# An antibody Fv against a bacterial SHSP domain

The target is a bacterial protein containing a small heat shock protein (SHSP) domain, and the binder is an antibody Fv. All structures and binding outcomes here are computed, not measured.

Target sequence: MEEQVRRGFDALLEAHKTSASFRPAADLYETTQGLVLRLELAGMAPGDVSLTLTGRELVVRGRRRPPPPEGIRRFVHLEMAFGMFERSFSLPIPIDPQGVEACYLDGILEVHLPRKTPQTRTIPVNASPAGE

Starting design: VH: EVQLVQSGAEVKKPGSSVKVSCKASGGTSRYVLYSWVRQAPGQGLEWMGGITSYNGATNYAQKFQGRVTITADESTSTAYMELSSLRSEDTAVYYCARRDLLKDSGPSWGQGTLVTVSS VL: NFMLTQPHSVSESPGKTVTISCTRSSGSVENAAVYWYQQRPGSAPTTVIYRSTKRPSGVPDRFSGSIDSSSNSASLTISGLKTEDEADYYCQSYEVISSIRVFGGGTKLTVL

This is the structural model for those sequences.
């Protein structure tokens, strides 16, 4: 009896997982400092999210876990998406990867992407340009 | 250029709590990251946690989970760190550090607050 | 969850150059800034390098910061050493998403 009920729960969860993709909503906007990315990631722990910046491409990956099964007798509604997600963003300005920071509050992950600051360089007085 | 002034030294008994303040003068009060760092006698710097002032987001080192509370009051440009259930191992100098999120700059440091926990 | 490893001490003569390393145990040093702090005895720390390579206003240009992705490390280089540079030096970095910060163990610089 209990084994048959648990097999039913597992099958339902698997069917829901395959039919409901998790794609968090996101906004990307520019400020005087650079770019800010905001993602709707309710119910996520910081360890469930990763961020990769390669050139002008920002990729955010993560996993939202389903509810723990202990004590569940049946699902009356099952509508929340869970599982792996990946969002990719083309960045319109160059970013200093050394200044990327994030904070998470009230289900919103906010990533700050500072504009790459030009580096001042001393140029030799007698330097010759290539010209070609 | 931003100056951080922390509250004065405190002597506490084991099991009690301490709340250290850090008042910033100059600079902005809204888009600021405050961090709290401690240093036990003869030891290195240890990060405790931080707060982003404009939205109140906090992060704490796992070692202090459940014992530390960091808050900020934007109207007074003041950050606070409260450490509860004090032990003799919590004897340290407690520093605040502040970074302006809208500037390309490094953090400024407060002068430190000595907290001594003794029976 | 990661560690930053620094040498316990370094020493060098006035006028010479010293390099202090800071090796990150996991995650790439390219993806999170390294900060360097100077602490003289009895004093609060001060920032000498932020965002791995940049100097705050008032820090002499003989202080420089760099990263090396092949060794997954950062370095603080102090050229033209002065006796006033004698201090403890700490590196710090973070995990971007969790915002957890970690300090290196510190390096005592002695100027002979």
């Amino acid at each position: 009896m209990e084994e048959q009920v648990r097999r039913g729960f597992d099958a339902l969860l698997e069917a829901h997982k395959t039919s409901a993709s998790f794609r968090p909503a996101a906004d990307l906007y520019e400020t005087t400092q650079g770019l800010v990315l905001r993602l709707e990631l309710a119910g996520m722990a910081p360890g469930d999210v990763s961020l990769t910046l390669t050139g002008r491409e920002l990729v955010v990956r993560g996993r939202r876990r389903p509810p723990p099964p202990e004590g569940i007798r049946r699902f009356v509604h099952l509508e929340m998406a869970f599982g792996m997600f990946e969002r990719s963003f083309s960045l319109p300005i160059p970013i200093d990867p050394q200044g990327v920071e994030a904070c998470y509050l009230d289900g919103i992950l906010e990533v700050h992407l500072p504009r790459k600051t030009p580096q001042t360089r001393t140029i030799p007085v007698n330097a010759s340009p290539a010209g070609e | 250029e931003v100056q951080l002034v922390q509250s004065g030294a405190e002597v506490k008994k084991p099991g009690s709590s301490v709340k250290v303040s850090c008042k910033a003068s100059g600079g902005t009060s809204r888009y600021v990251l405050y961090s709290w760092v401690r240093q036990a006698p003869g030891q290195g710097l240890e990060w405790m946690g931080g707060i982003t002032s404009y939205n109140g987001a906090t992060n704490y080192a796992q070692k202090f989970q459940g014992r530390v509370t960091i808050t900020a009051d934007e109207s007074t440009s003041t950050a606070y760190m409260e450490l509860s259930s004090l032990r003799s191992e919590d004897t340290a100098v407690y520093y605040c550090a502040r970074r302006d999120l809208l500037k390309d700059s490094g953090p400024s440091w407060g002068q430190g607050t000595l907290v001594t926990v003794s029976s | 969850n990661f560690m930053l490893t620094q040498p316990h001490s370094v020493s060098e003569s006035p006028g010479k150059t010293v390099t202090i390393s800071c090796t990150r145990s996991s995650g790439s040093v390219e993806n999170a800034a390294v900060y360097w702090y100077q602490q003289r005895p009895g004093s609060a720390p001060t920032t000498v390098i932020y965002r791995s390579t940049k100097r705050p206003s008032g820090v002499p240009d003989r202080f420089s910061g760099s990263i090396d992705s092949s060794s997954n490390s950062a370095s603080l280089t102090i050229s033209g050493l002065k006796t006033e540079d004698e201090a403890d030096y700490y590196c710090q970095s973070y995990e971007v998403i969790s915002s957890i910060r970690v300090f290196g163990g510190g390096t005592k610089l002695t100027v002979l």

Binder residues carry the prefix H: or L: for the heavy or light chain and are numbered sequentially along each. Unprefixed residues belong to the target.

The starting design sits along the target strand bearing Glu101 and Ala102. In CDR-L3, L:Val96 pairs backbone to backbone with Ala102, and L:Ile97 rests on a nonpolar patch. CDR-L1 and CDR-L2 surround Gln98 in the preceding loop, while CDR-H2 meets Leu105, Glu110 and His112. Both H:Arg99 and L:Arg101 form salt bridges with Glu101.

Each step modifies the current lead, initially this design, and is compared with it.

## Step 1: L:S52R

L:Ser52, in CDR-L2, lies against Gln98 and hydrogen-bonds to it. With arginine in its place, interaction with the target is predicted to be strongly disfavoured.

No reliable pose emerges, and the change is dropped. The long side chain probably cannot fit where serine makes its short-range bond.

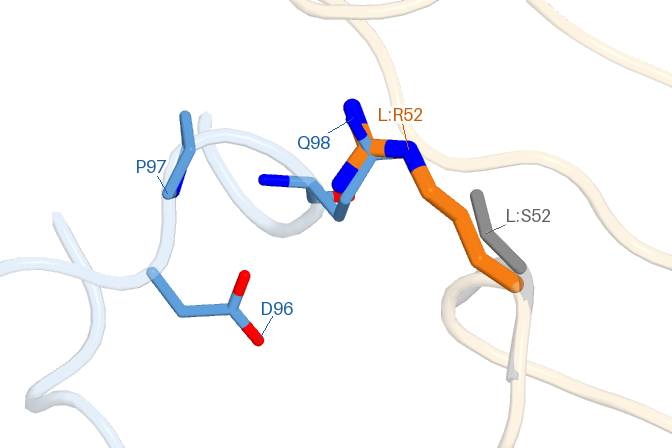
L:S52R overlaid on the earlier pose near Asp96, Pro97 and Gln98, with the old side chain gray, the new one orange and target residues blue. In every panel, a dashed line is a polar contact in that particular model; only those that persist from model to model count as bonds in the text.

## Step 2: L:A32S

L:Ala32, in CDR-L1, only grazes Pro97 and Gln98. Replacing it with serine neither helps nor hurts predicted binding.

Serine still brushes Gln98, but its hydroxyl apparently finds no useful partner. Alanine stays.

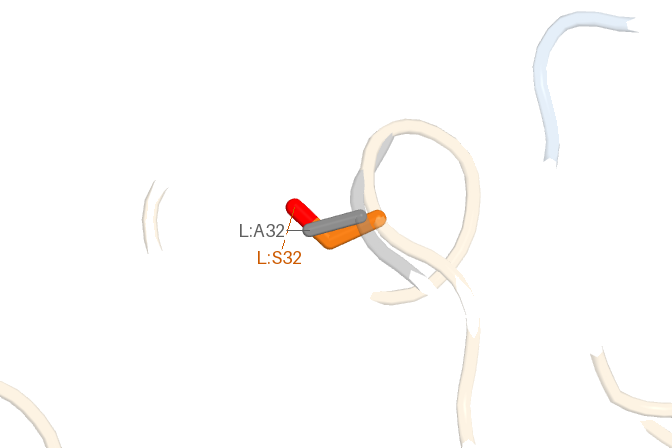
L:A32S, with no target residue near enough to be drawn.

## Step 3: H:D104N + L:Y94R

H:Asp104, in CDR-H3, hydrogen-bonds to Thr117. L:Tyr94, in CDR-L3, covers Val100 and Glu101 and bonds to the Val100 backbone. Grafting asparagine and arginine onto these positions greatly loosens the modelled grip.

The variant has no dependable placement and is set aside. Added positive charge near the arginines already at Glu101 may be unfavourable, but the changes cannot be judged separately.

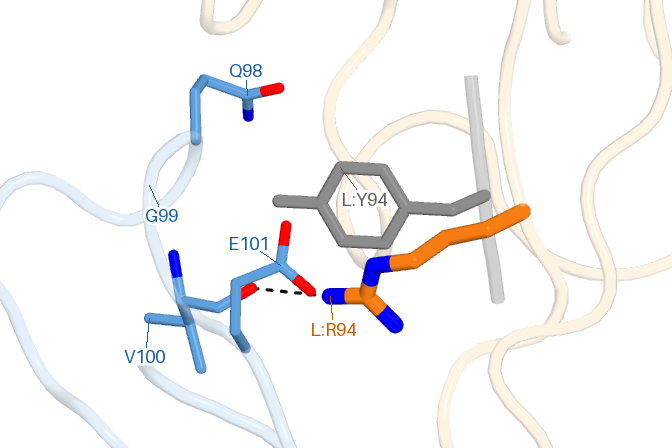
L:Y94R beside Gln98, Gly99, Val100 and Glu101.

## Step 4: L:I97W

L:Ile97, in CDR-L3, nestles among Pro46, Val49, Leu51 and Leu109. Tryptophan here yields a binder expected to grip far less firmly than the current lead.

No convincing complex forms, so isoleucine stays. The patch seems to suit a compact aliphatic group and to lack room for an indole.

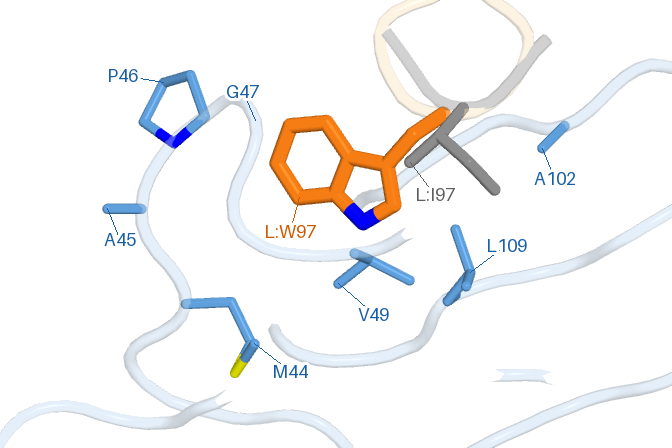
L:I97W among target residues including Pro46, Val49, Ala102 and Leu109.

## Step 5: H:Y54H + L:S98T

H:Tyr54, in CDR-H2, leans on Glu110 and hydrogen-bonds to it and to His112. L:Ser98, in CDR-L3, skims Pro46. With histidine and threonine substituted, interaction is predicted to be favoured, and this variant becomes the current lead.

H:His54 keeps the Glu110 contacts without the His112 bond, and L:Thr98 remains marginal. Elsewhere, H:Thr52 gains Cys103 and H:Leu102 makes a backbone hydrogen bond to Thr32. H:Asn55 eases off Leu105, L:Ile97 leaves Leu109, and L:Lys54 loses its bridge to Asp96. The smaller ring may let the heavy chain settle better, although this step isolates neither change.

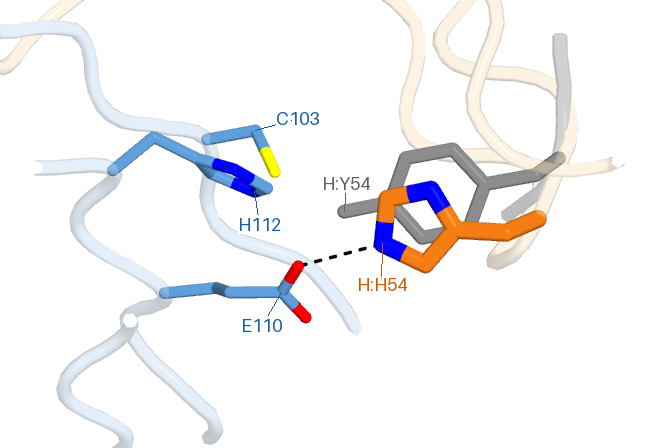
H:Y54H beside Cys103, Glu110 and His112.

## Step 6: H:L33W

H:Leu33, in CDR-H1, scarcely reaches Glu101. Exchanging it for tryptophan makes little difference to computed binding.

The indole holds no lasting contact with the target, suggesting that its bulk lies outside the interface. Leucine is retained.

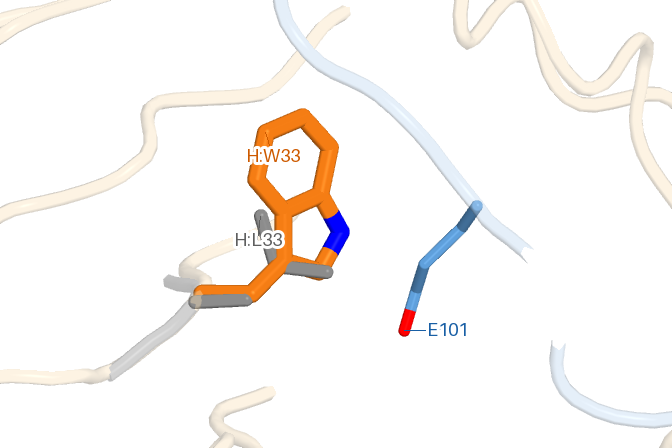
H:L33W shown with Glu101.

## Step 7: L:Y94T

L:Tyr94 lays its ring over Val100 and Glu101 and bonds to the Val100 backbone. Introducing threonine leaves the predicted grip about the same.

Threonine makes no persistent contact. H:Ala57 loses Leu105, and the backbone bonds from H:Leu102 to Thr32 and L:Val29 to Gln98 disappear. In exchange, H:Leu102 meets Gln33, L:Arg51 meets Gln98, and L:Lys54 regains Asp96. These shifts may offset one another. The current lead keeps tyrosine.

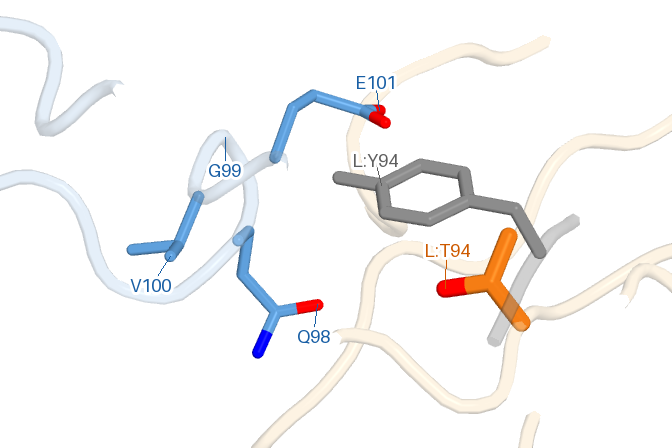
L:Y94T beside Gln98, Gly99, Val100 and Glu101.

## Step 8: H:R99L

H:Arg99, in CDR-H3, forms a salt bridge with Glu101. Leucine here yields a binder predicted to grip far more firmly, and it becomes the current lead.

Leucine hardly touches Glu101, but H:Tyr31 now hydrogen-bonds to Tyr29 and lies against Val36 and His112. H:His54 loses its packing on Glu110, and H:Leu102 and L:Val29 lose their backbone bonds to the target. With L:Arg101 also serving Glu101, the heavy-chain arginine may have cost more to bury than its bridge repaid. Removing it plausibly lets CDR-H1 approach.

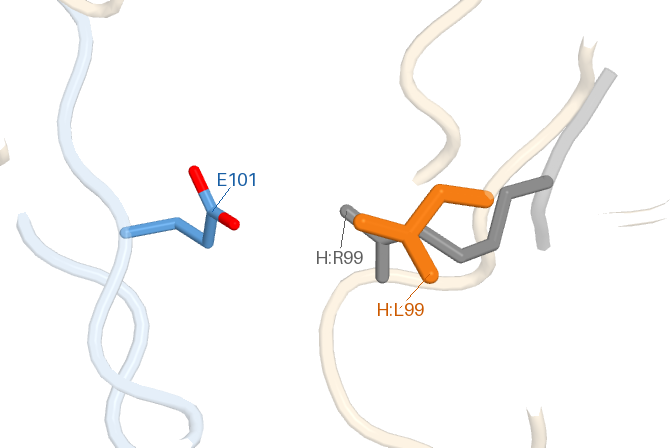
H:R99L shown with Glu101.

## Step 9: H:L101S + H:K103H + L:A33Q

In CDR-H3, H:Leu101 rests on Glu101 and His112, and H:Lys103 grazes Gln33. In CDR-L1, L:Ala33 abuts Gln98. With serine, histidine and glutamine in their respective places, interaction is predicted to be heavily disfavoured.

The pose becomes uncertain, and none of the changes is kept. Lost leucine packing or crowding at Gln98 could be responsible.

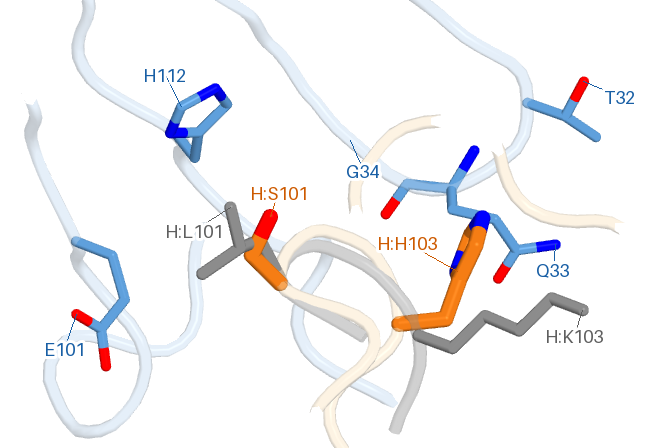
H:L101S and H:K103H overlaid on the earlier pose near Thr32, Gln33, Glu101 and His112.

## Step 10: H:Y34F + L:A33P

H:Tyr34, in CDR-H1, has no stable target contact, while L:Ala33 touches Gln98. Changing them to phenylalanine and proline badly hurts computed binding, so the current lead stands.

Phenylalanine likewise makes no stable contact and proline still touches Gln98, so the contacts do not explain the result. Proline may strain its loop, or the tyrosine hydroxyl may matter within the Fv.

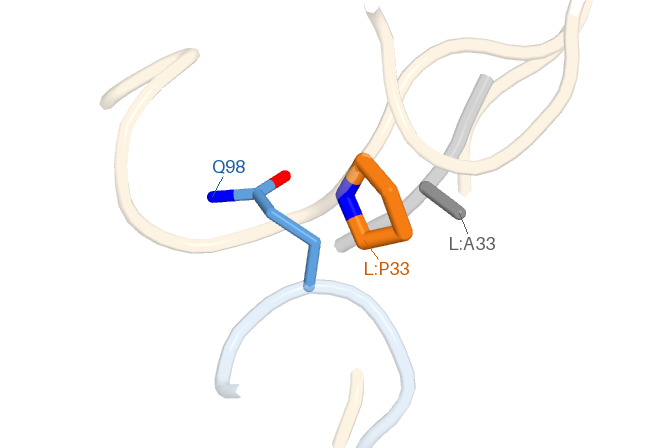
L:A33P beside Gln98.

## Step 11: H:L101F + H:D104L + L:V96D

H:Leu101 contacts Glu101 and His112, and H:Asp104 bonds to Thr117. L:Val96 sits against Val100 and Glu101 while pairing with Ala102. Grafting in phenylalanine, leucine and aspartate, respectively, sharply loosens the expected grip.

No trustworthy pose results, and the variant is discarded. Repulsion between the new aspartate and Glu101 is plausible, as are crowding by the ring and loss of the Thr117 bond.

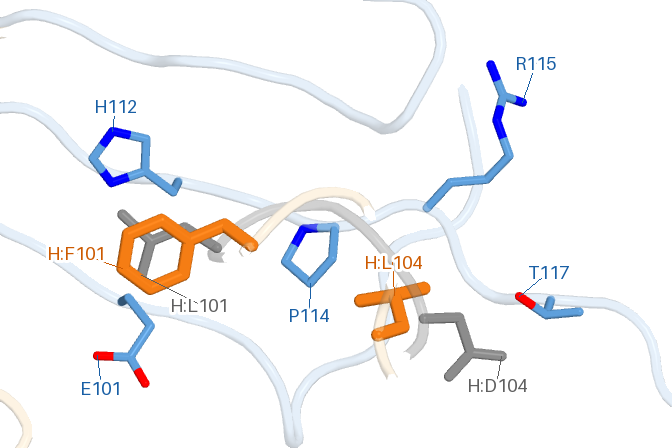
H:L101F and H:D104L overlaid on the earlier pose near Glu101, His112, Pro114 and Thr117.

## Step 12: H:N55R + L:A33Y

H:Asn55, in CDR-H2, lightly brushes Cys103, Leu105 and Glu110, and L:Ala33 lies against Gln98. Arginine and tyrosine at these sites yield a binder modelled to hold far less firmly.

Its placement is unresolved, and both changes are dropped. Each adds considerable bulk, so either could obstruct a close approach.

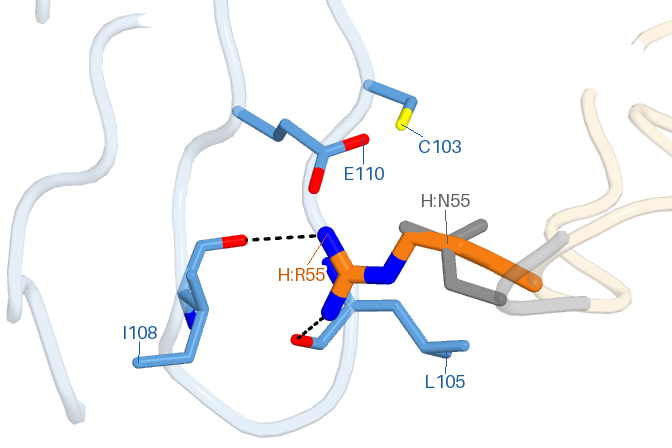
H:N55R near Cys103, Leu105, Ile108 and Glu110.

## Step 13: H:H54Y

H:His54 hydrogen-bonds to Glu110. With the starting tyrosine restored, interaction is predicted to be strongly disfavoured, so histidine stays.

Tyrosine recovers its His112 bond and Glu110 packing, while H:Asn55 closes on Leu105 and L:Ser52 on Gln98. However, H:Tyr31 loses Tyr29 and Val36, and H:Leu102 loses Thr31. The larger ring appears to gain local contacts at the expense of how the other heavy-chain loops sit. This single change shows a preference for histidine in the current lead.

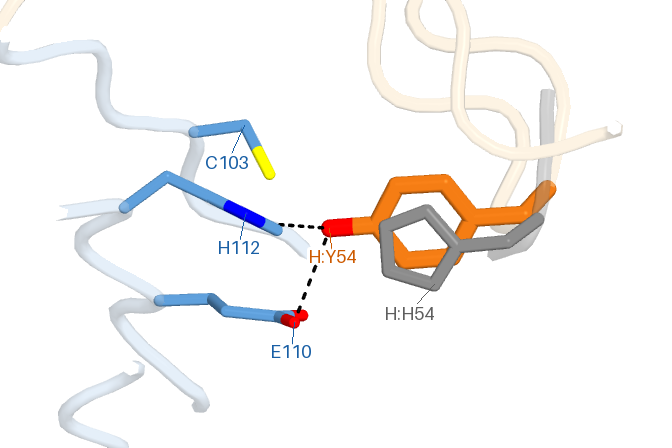
H:H54Y beside Cys103, Glu110 and His112.

## Step 14: H:T52I + L:A33G + L:V96I

H:Thr52, in CDR-H2, touches Cys103, and L:Ala33 touches Gln98. L:Val96 contacts Val100 and Glu101 and pairs with Ala102. Substituting isoleucine, glycine and isoleucine helps predicted binding, and the variant becomes the current lead.

H:Ile52 stays on Cys103, and L:Gly33 bonds backbone to backbone with Gln98. L:Ile96 retains the Ala102 pairing but not valine's packing. L:Tyr94 gains a hydrogen bond to the Gln98 backbone, and L:Ser99 bonds to Glu101 and the Ala102 backbone. Glycine may allow a closer fit, and isoleucine may better match the nonpolar cysteine, but the credit belongs to the set.

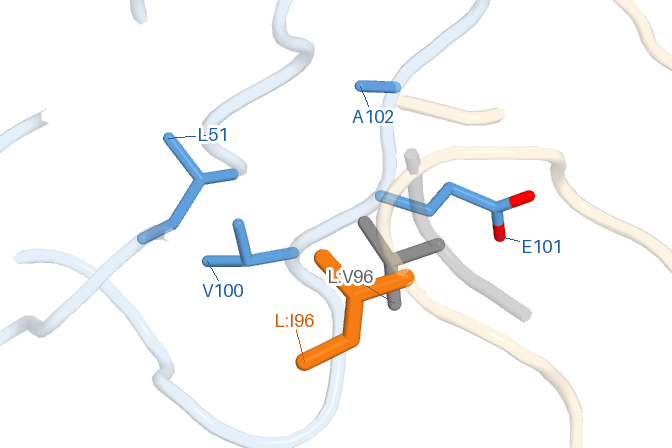
L:V96I near Leu51, Val100, Glu101 and Ala102.

## Step 15: H:L101D + L:I96E

H:Leu101 lies on Glu101 and His112, and L:Ile96 pairs with Ala102. Placing aspartate and glutamate at these positions greatly weakens the predicted grip.

No credible pose is found, and the current lead is unchanged. Both carboxylates would replace nonpolar groups near Glu101, making repulsion and the cost of burying charge likely causes.

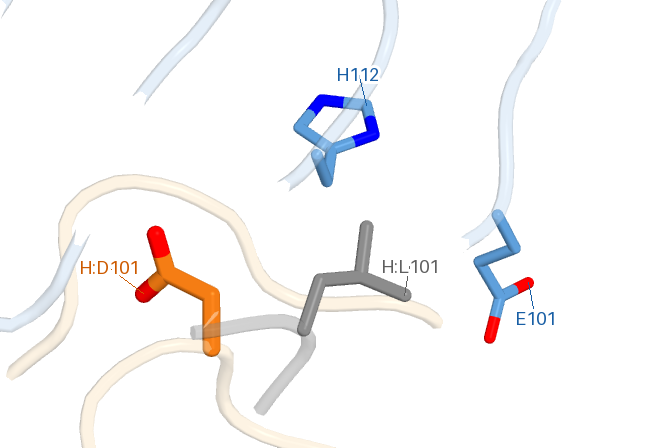
H:L101D overlaid on the earlier pose beside Glu101 and His112.

## The resulting design

The best design is that of step 14, predicted to bind far better than the start. It carries H:T52I + H:Y54H + H:R99L + L:A33G + L:V96I + L:S98T, and its interface is modelled with confidence.

Final design: VH: EVQLVQSGAEVKKPGSSVKVSCKASGGTSRYVLYSWVRQAPGQGLEWMGGIISHNGATNYAQKFQGRVTITADESTSTAYMELSSLRSEDTAVYYCARLDLLKDSGPSWGQGTLVTVSS VL: NFMLTQPHSVSESPGKTVTISCTRSSGSVENAGVYWYQQRPGSAPTTVIYRSTKRPSGVPDRFSGSIDSSSNSASLTISGLKTEDEADYYCQSYEIITSIRVFGGGTKLTVL

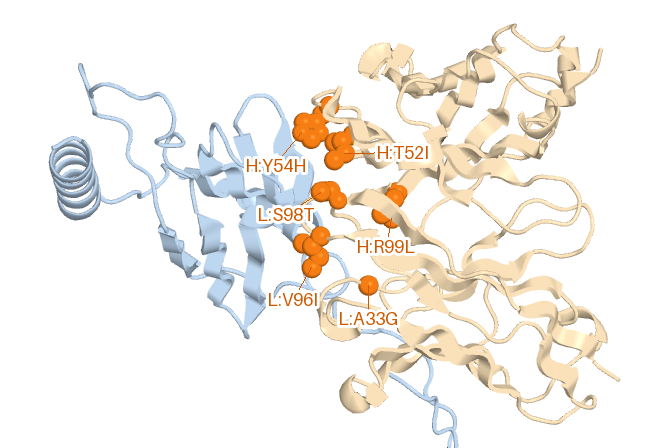
The final complex, with the target pale blue, the binder pale orange and side chains that differ from the start as orange spheres.

## What this target wants from a binder

The predictions favour a light chain that lies close along the target backbone, pairing L:Gly33 with Gln98 and L:Ile96 with Ala102. Small residues suit L:33 and L:52, and branched aliphatic ones suit L:96 and L:97, the latter covering Pro46, Val49 and Leu51. L:Arg101 answers the charge of Glu101, as L:Arg51 and L:Lys54 do for Asp96. L:Tyr94 is well connected, yet threonine serves about equally.

On the heavy chain, the clearest preferences are leucine over arginine at H:99 and histidine over tyrosine at H:54. Both go with H:Tyr31 reaching Val36. The best design also sets nonpolar side chains against Cys103, from H:52, and His112, from H:101 and H:102.

The predictions argue against arginine at L:52 and tryptophan at L:97. Less certainly, since these changes came in groups, they discourage bulk or proline at L:33 and acidic residues at L:96 or H:101. They favour a good fit across all the loops, even at the price of an individual salt bridge or hydrogen bond.